Designing a minibinder for m7GpppX diphosphatase

The starting design is a helical, 64-residue minibinder set against m7GpppX diphosphatase, an enzyme that breaks down mRNA caps.

Target sequence: MASDEAHDLTSVESVQLIRQFQFEKVLNHDTRSKSINILGTINSTPAIVTAEKTAFAAHDEAAIANLLTVENGFPSIRLLDRNDIYRWYMAVLVQDLETSPGAKVSLIWPATKTHVEKYGKQRRRVIRETPELYRKILLPYIEKMRGDRIQWVYNILSHKVEADRIVYENPDPQQGFILLPDLKWDRTTMDSVYLVAIVHRRDIASIRDLNKSHIAWLKSVHSEIIQAATQTYTVISATQLRVYVHYLPSYYHFHIHVTNVEHDAGDGAAVGKAIMLSDLIARLEEMSDEVYGFANSTFTYLLGENSELWKDAYASVID

Starting binder sequence: MDVKEIIIRFKFELDDDNPDLTPDEYFKLIRKNFKYGYLSEIIKEYNLTLEEFIEAFKELLEER

Co-folded model of the target and the binder:
Amino acid sequence: MASDEAHDLTSVESVQLIRQFQFEKVLNHDTRSKSINILGTINSTPAIVTAEKTAFAAHDEAAIANLLTVENGFPSIRLLDRNDIYRWYMAVLVQDLETSPGAKVSLIWPATKTHVEKYGKQRRRVIRETPELYRKILLPYIEKMRGDRIQWVYNILSHKVEADRIVYENPDPQQGFILLPDLKWDRTTMDSVYLVAIVHRRDIASIRDLNKSHIAWLKSVHSEIIQAATQTYTVISATQLRVYVHYLPSYYHFHIHVTNVEHDAGDGAAVGKAIMLSDLIARLEEMSDEVYGFANSTFTYLLGENSELWKDAYASVID
Amino acid sequence: MDVKEIIIRFKFELDDDNPDLTPDEYFKLIRKNFKYGYLSEIIKEYNLTLEEFIEAFKELLEER
Repeated sequence: MASDEAHDLTSVESVQLIRQFQFEKVLNHDTRSKSINILGTINSTPAIVTAEKTAFAAHDEAAIANLLTVENGFPSIRLLDRNDIYRWYMAVLVQDLETSPGAKVSLIWPATKTHVEKYGKQRRRVIRETPELYRKILLPYIEKMRGDRIQWVYNILSHKVEADRIVYENPDPQQGFILLPDLKWDRTTMDSVYLVAIVHRRDIASIRDLNKSHIAWLKSVHSEIIQAATQTYTVISATQLRVYVHYLPSYYHFHIHVTNVEHDAGDGAAVGKAIMLSDLIARLEEMSDEVYGFANSTFTYLLGENSELWKDAYASVID
Repeated sequence: MDVKEIIIRFKFELDDDNPDLTPDEYFKLIRKNFKYGYLSEIIKEYNLTLEEFIEAFKELLEER
């Protein structure tokens, strides 16, 4: 029996729905992405509207070539100031729903309490993780985050999956690694190169498991990564690559990020997240500790207040 | 490869660089990477549509 398929709102009804939105407050405004998340109601039911201003179509040279025309670019433009050979303007960009829309908009209706929390600004904390806090809080957390949760890593390392995407492999079970593209890289734009090196050994979950006995291995891995990347992507010089690790990583099997310096890695390359592999090696070399390594070090990083680690562990320990 | 595993990997790789994404932001990044990125090659190899991938990703976001 066919469903009553006329139950869905039509395109016209969906457009009219968002017009009924009654503003309550701004949940978040991100000036970097030029986006806003707004809470309100439609028919007395909570709704969330998101809006993001569109970017210039830099990939479309015909559109760029016509950017300064009245008809196809700036229908209105006004001189604000000039100083010798410099002139500054304010302009209205031509907008057309089909070819040059001004914004991308979404509607969530009905919105739940979970949506309202997720679409709000997440506050962050600076965590100074001492060796005592690592052992008490992080180590139990890390143990829960391994095993079945990272089975996909083991499937890559065993060539069950992604074998045809491997850029380079040193197959040694202790010293080796697989180098492959991050899924976010298009594999053609060389300024945006993004590779991940996943080590074969399973005894290193994070930088916390590194000590002086690993220095020679880490130097070898670093050198092999640079050689493999530059030999595969010959337009890239060794000095155009960032080779870094995360603390905290998103998964607890030691892996190394390799990006072109021109790649915008966002928060993934920020202070309190990314650490250059060469700086970790130097820190191990300079350390007086011959036994524990980074397990006995302090690391400082950013942690969101909505994370499990904050809510269930750090919040009760840190005032 | 299990479709679920590639979705899990992609989520971890998104989370590496973009903490605290909203569901809407995840779907924007999926659409961008489907059109211009390596993800489109993977989706094609599994004979998935973009809508099927997004639906499977929604299921991952809702698991507890």

The binder's first helix runs past target Trp152, Leu183, Lys184 and Ser250. Its second helix reaches target Tyr119, and its third lies against target Arg165, Leu183 and Arg187. All structures and outcomes here come from computation, not measurement. Every mutation is made in the binder, on the working design, meaning the best one so far.

What does Glu13Trp+Asp20Gln do to predicted binding? In the first helix, Glu13 hydrogen-bonds to the backbone of target Leu183, while Asp20, in the following loop, hydrogen-bonds to target Gln122. The pair impairs predicted binding. Trp13 reaches target Trp152 and Leu180, but both hydrogen bonds disappear and binder Arg9 loses several contacts. The large ring may crowd its neighbor, though the two mutations cannot be judged separately.

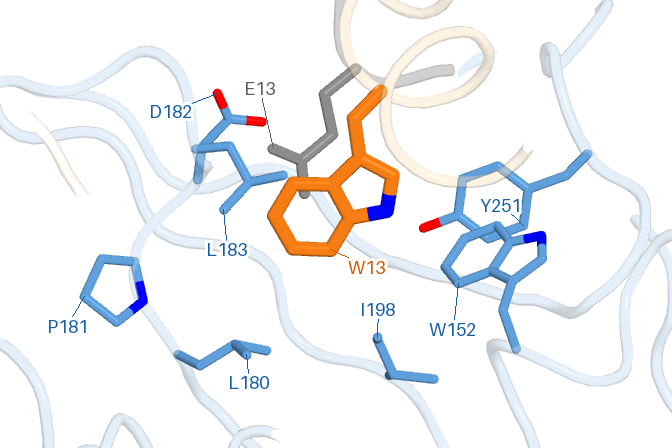
Glu13Trp, with the old side chain gray, the new one orange, and target residues including Trp152, Asp182 and Leu183 blue. Throughout, dashed lines are the polar contacts of just the one model drawn; the description keeps to bonds found in a majority of the models.

Is it true that Lys4Arg+Arg9Lys strengthens modelled binding? Both sit in the first helix, where Lys4 has no steady partner and Arg9 touches target Trp152, Ile156, Pro181 and Leu183 and pairs with Glu162. True, modelled binding improves, and this mutant becomes the working design. Arg4 stays free, while Lys9 keeps the salt bridge and rests against target Trp152, Ile156 and Glu162. The slimmer lysine may fit better, but either mutation could be responsible.

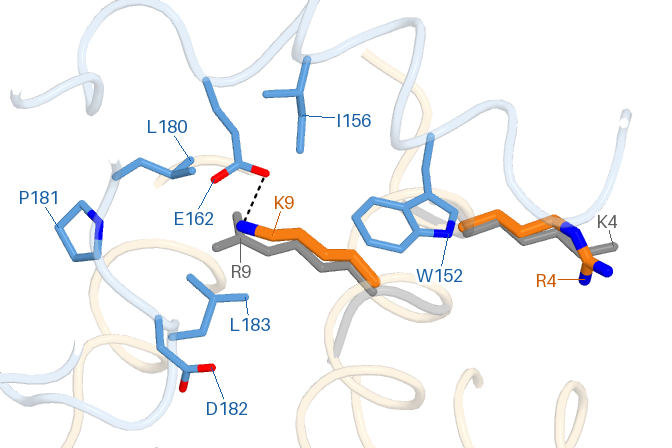
Lys4Arg+Arg9Lys, shown with target Trp152, Ile156 and Glu162.

Does Pro19Glu, replacing a loop proline that leans on target Asp267, make a weaker predicted binder? No, predicted binding is essentially unchanged, and the proline stays. Glu19 meets target Arg124 and forms a salt bridge with target Lys273, but binder Asp16 loses hydrogen bonds, perhaps cancelling the gain.

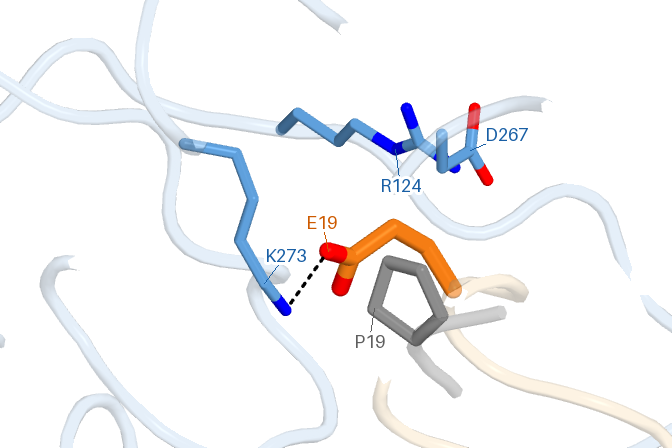
Pro19Glu near target Arg124, Asp267 and Lys273.

Might Leu14Gln weaken the binder in the model? Leu14, in the first helix, lies against target Lys184. Yes, it is a weaker predicted binder. Gln14 still touches that lysine, so the contacts offer little explanation, although a polar amide may suit the lysine's hydrocarbon stem less well.

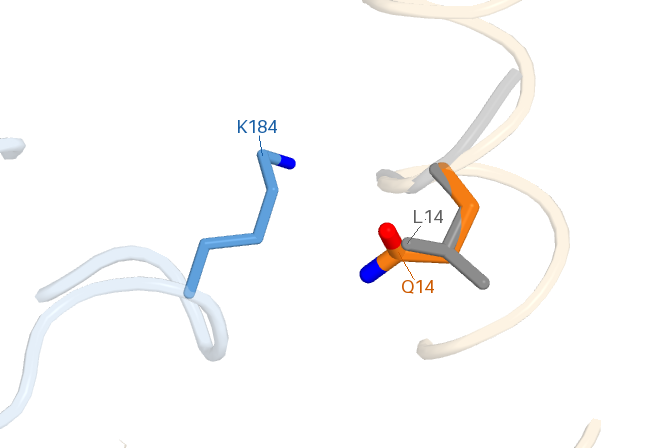
Leu14Gln beside target Lys184.

Is the Asp15Glu mutant expected to bind worse? Asp15, in the first helix, only grazes target Ser250 and Lys273. No, it is expected to bind about equally, and it is not kept. Glu15 finds no lasting partner, suggesting that this position is peripheral.

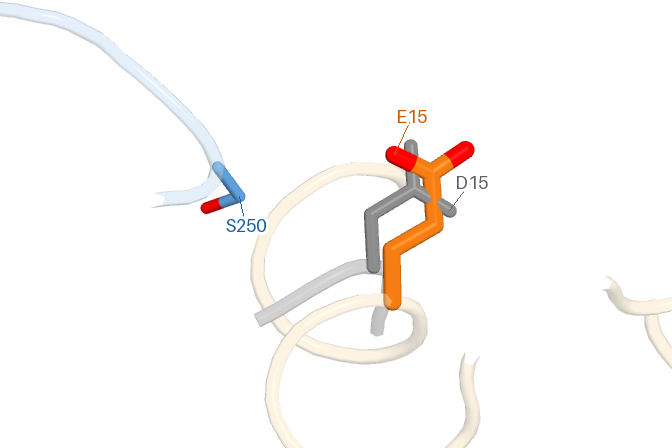
Asp15Glu near target Ser250.

How does Ile42Gln affect computed binding? Ile42, in the third helix, nestles against target Arg165 and Leu183. The mutation impairs computed binding. Gln42 gains a hydrogen bond to target Glu162 but leaves target Arg165, which also loses its salt bridge to binder Glu45. Nonpolar packing seems worth more here than the new bond.

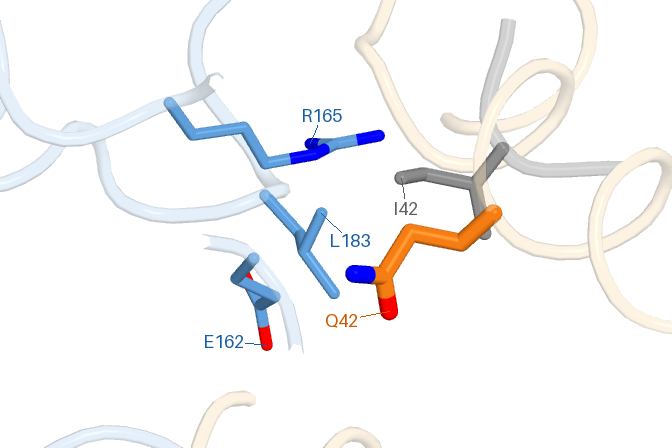
Ile42Gln with target Glu162, Arg165 and Leu183.

Is it true that Leu14Phe, which enlarges the residue against target Lys184, strengthens predicted binding? False; predicted binding gets weaker. Phe14 keeps that contact, but binder Lys9, Glu13 and Asp17 each lose some packing. With glutamine also unfavorable, the site probably prefers both the shape and the nonpolar character of leucine.

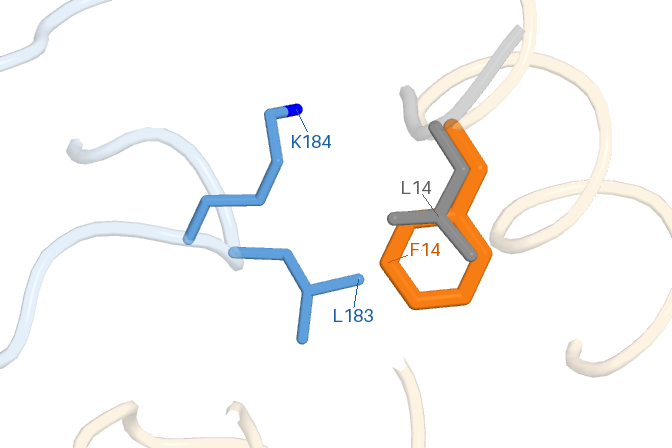
Leu14Phe beside target Leu183 and Lys184.

Does Glu5Leu+Phe12Tyr weaken modelled binding? Both first-helix residues touch target Trp152; Glu5 also hydrogen-bonds to target Asn155, and Phe12 meets target Ser250 and Tyr251. No, modelled binding is about the same, and neither mutation is kept. Leu5 trades its hydrogen bond for contact with target Gln151, while Tyr12 keeps the ring's contacts but loses a backbone hydrogen bond to target Ser250. Gains and losses may balance.

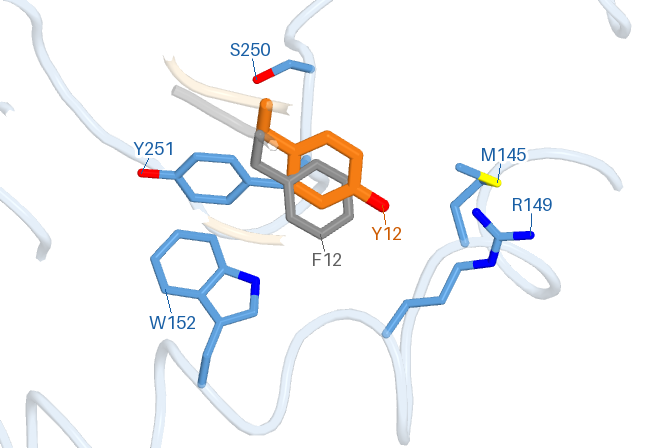
Phe12Tyr among target Trp152, Ser250 and Tyr251.

Might Tyr38Asp make a weaker predicted binder? Tyr38, in the third helix, lies against target Arg165, Leu183 and Arg187 and hydrogen-bonds to both arginines. Yes, the prediction is for weaker binding. Asp38 forms salt bridges with both arginines and still touches the leucine, but complementary charge apparently cannot replace the broad surface of the ring.

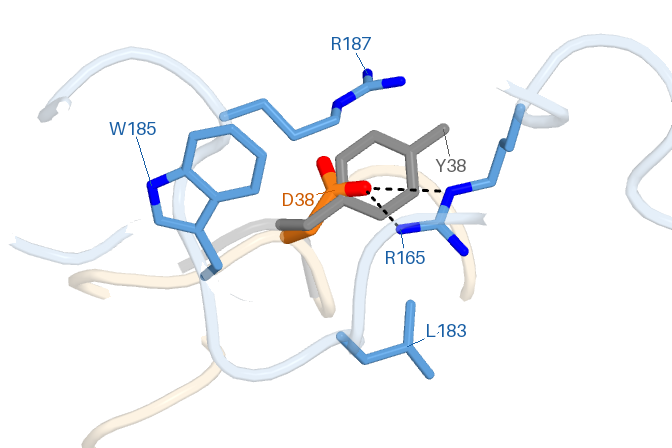
Tyr38Asp with target Arg165, Leu183, Trp185 and Arg187.

Is the Asp16Phe mutant predicted to bind worse? Asp16, late in the first helix, hydrogen-bonds to target His246, Ser250 and His255. Yes, it is predicted to bind worse. Phe16 presses against target Ser250, Tyr251, His255 and His257 without those bonds, and binder Asp17 loses its hydrogen bond to target Tyr194. This histidine-rich site likely prefers a small polar group.

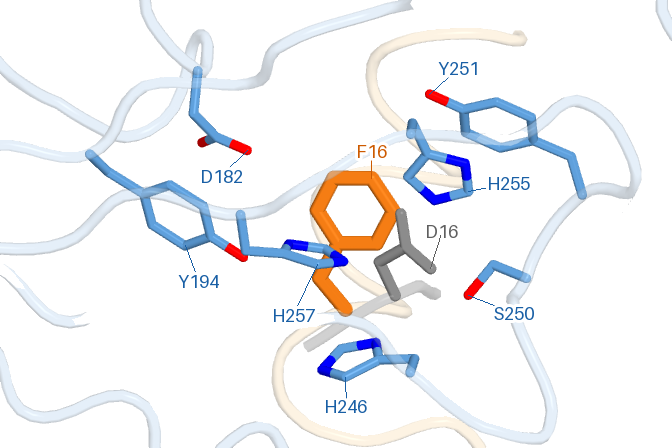
Asp16Phe among target His246, Ser250, His255 and His257.

What does Phe12Ala, removing the ring that touches target Trp152, Ser250 and Tyr251, do to modelled binding? It enhances modelled binding and joins the working design. Ala12 keeps only the backbone hydrogen bond to target Ser250, while binder Asp17 gains contacts with target Ala265 and Asp267. Those gains also appear in mutants that do not improve, so they cannot fully explain the result. Possibly the helix settles more easily without either phenylalanine or tyrosine here.

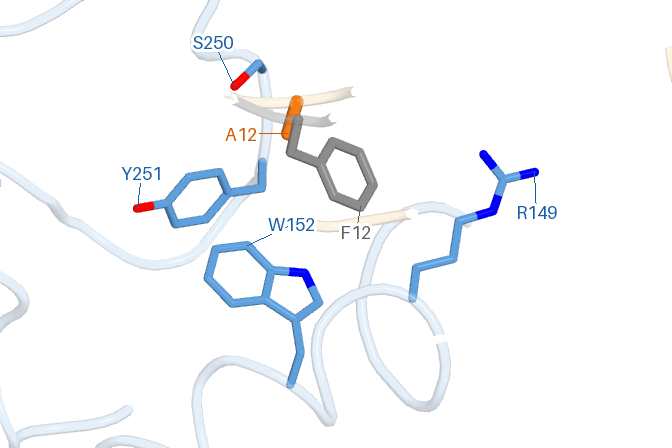
Phe12Ala near target Trp152, Ser250 and Tyr251.

Is it true that Asp20Lys, reversing the charge of the loop residue against target Gln122, strengthens predicted binding? False; predicted binding is essentially unchanged, and Asp20 stays. Lys20 merely brushes target Gln122 and Asp267, so charge seems to matter little here.

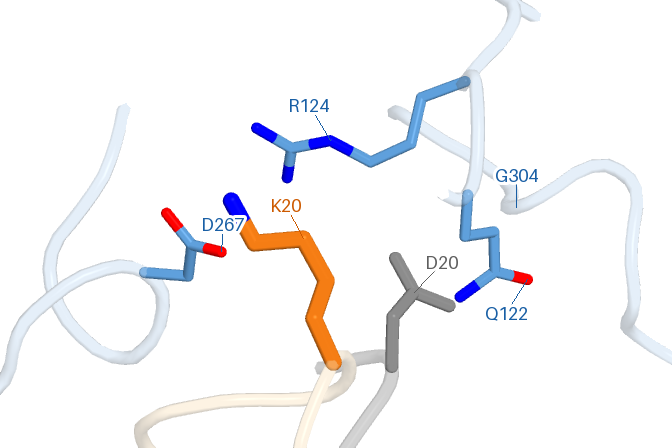
Asp20Lys with target Gln122, Arg124 and Asp267.

Does Phe10Lys+Asp20Tyr weaken computed binding? Phe10, in the first helix, rests on target Leu183, and Asp20 on target Gln122. Yes, computed binding is far weaker. Lys10 still touches the leucine, and Tyr20 spreads across target Arg124, Asp267 and Leu302 to Gly304. Placing a charge against a nonpolar side chain is a plausible cause, but neither mutation is tested alone.

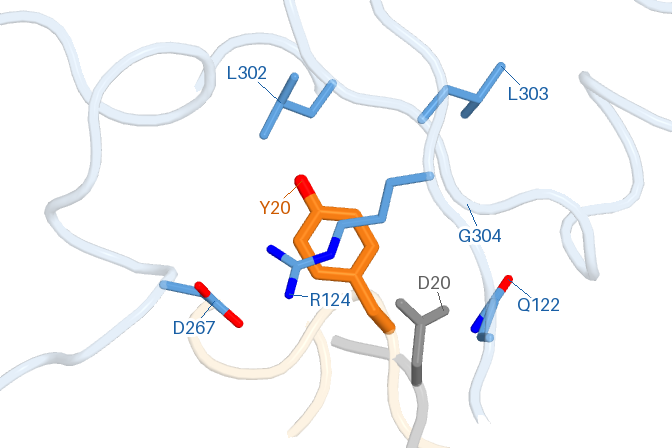
Asp20Tyr among target Gln122, Arg124, Asp267 and Leu302.

Might Lys9Pro+Asp20Asn make a weaker binder in the model? Lys9 touches target Trp152 and Ile156 and pairs with target Glu162, while Asp20 meets target Gln122. Yes, it is a much weaker predicted binder. Asn20 keeps its contact, but Pro9 retains only the tryptophan, and binder Glu5 loses its hydrogen bond to target Asn155. Proline removes the salt bridge and may distort the helix, though a contribution from Asn20 cannot be excluded.

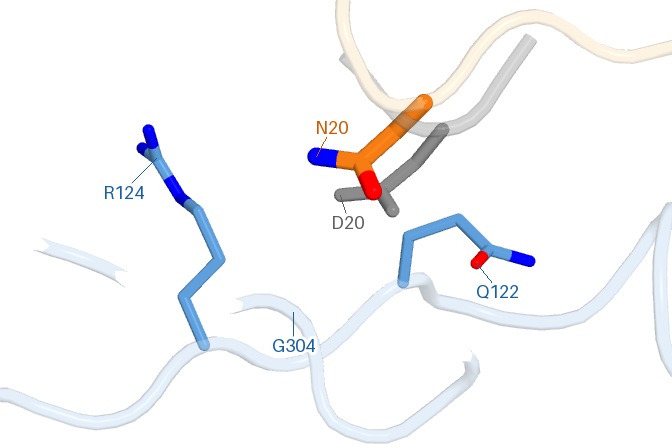
Asp20Asn near target Gln122, Arg124 and Gly304.

Is the Asn33Tyr mutant expected to bind worse? Asn33, in the second helix, scarcely reaches target Leu183 and Lys184. No, it is expected to bind better, and it becomes the working design. Tyr33 settles against target Lys184, probably because its longer, flat side chain can cover the lysine's stem.

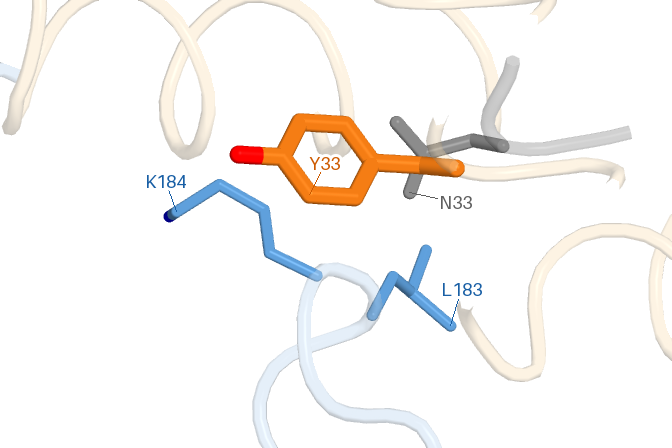
Asn33Tyr beside target Leu183 and Lys184.

Which design comes out best overall? It is Lys4Arg+Arg9Lys+Phe12Ala+Asn33Tyr, which has a confidently modelled interface and is predicted to bind far better than the start.

Final binder sequence: MDVREIIIKFKAELDDDNPDLTPDEYFKLIRKYFKYGYLSEIIKEYNLTLEEFIEAFKELLEER

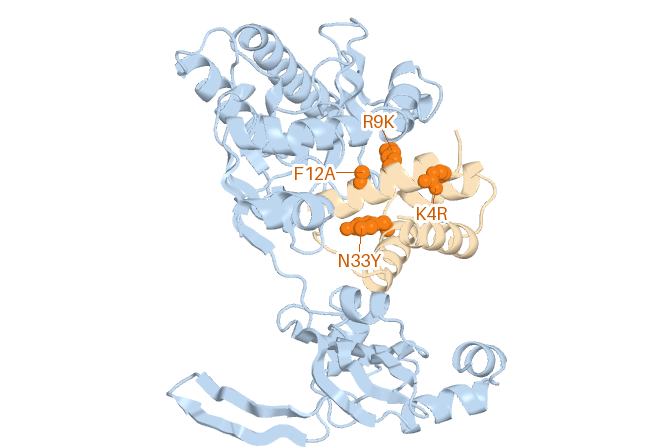
The whole final complex, with the target pale blue, the binder pale orange, and side chains that differ from the start as orange spheres.

What does this target want from a binder? The predictions favor nonpolar and aromatic side chains around target Leu183, Lys184 and Arg165, supplied by binder Phe10, Leu14, Tyr33, Tyr38 and Ile42. They also favor designs with well-placed polar groups: binder Lys9 opposite target Glu162, binder Glu13 at the backbone of target Leu183, binder Asp16 by target Ser250 and the histidines, and binder Asp17 paired with target Lys184. Binder position 12 does best with a small side chain, while positions 15 and 19 tolerate glutamate and position 20 tolerates lysine.

The predictions argue against glutamine at binder positions 14 and 42, phenylalanine at 14 and 16, and trading the ring at 38 for a charge. Less certainly, since they come only in pairs of mutations, proline at 9, lysine at 10 and tryptophan at 13 also look worth avoiding.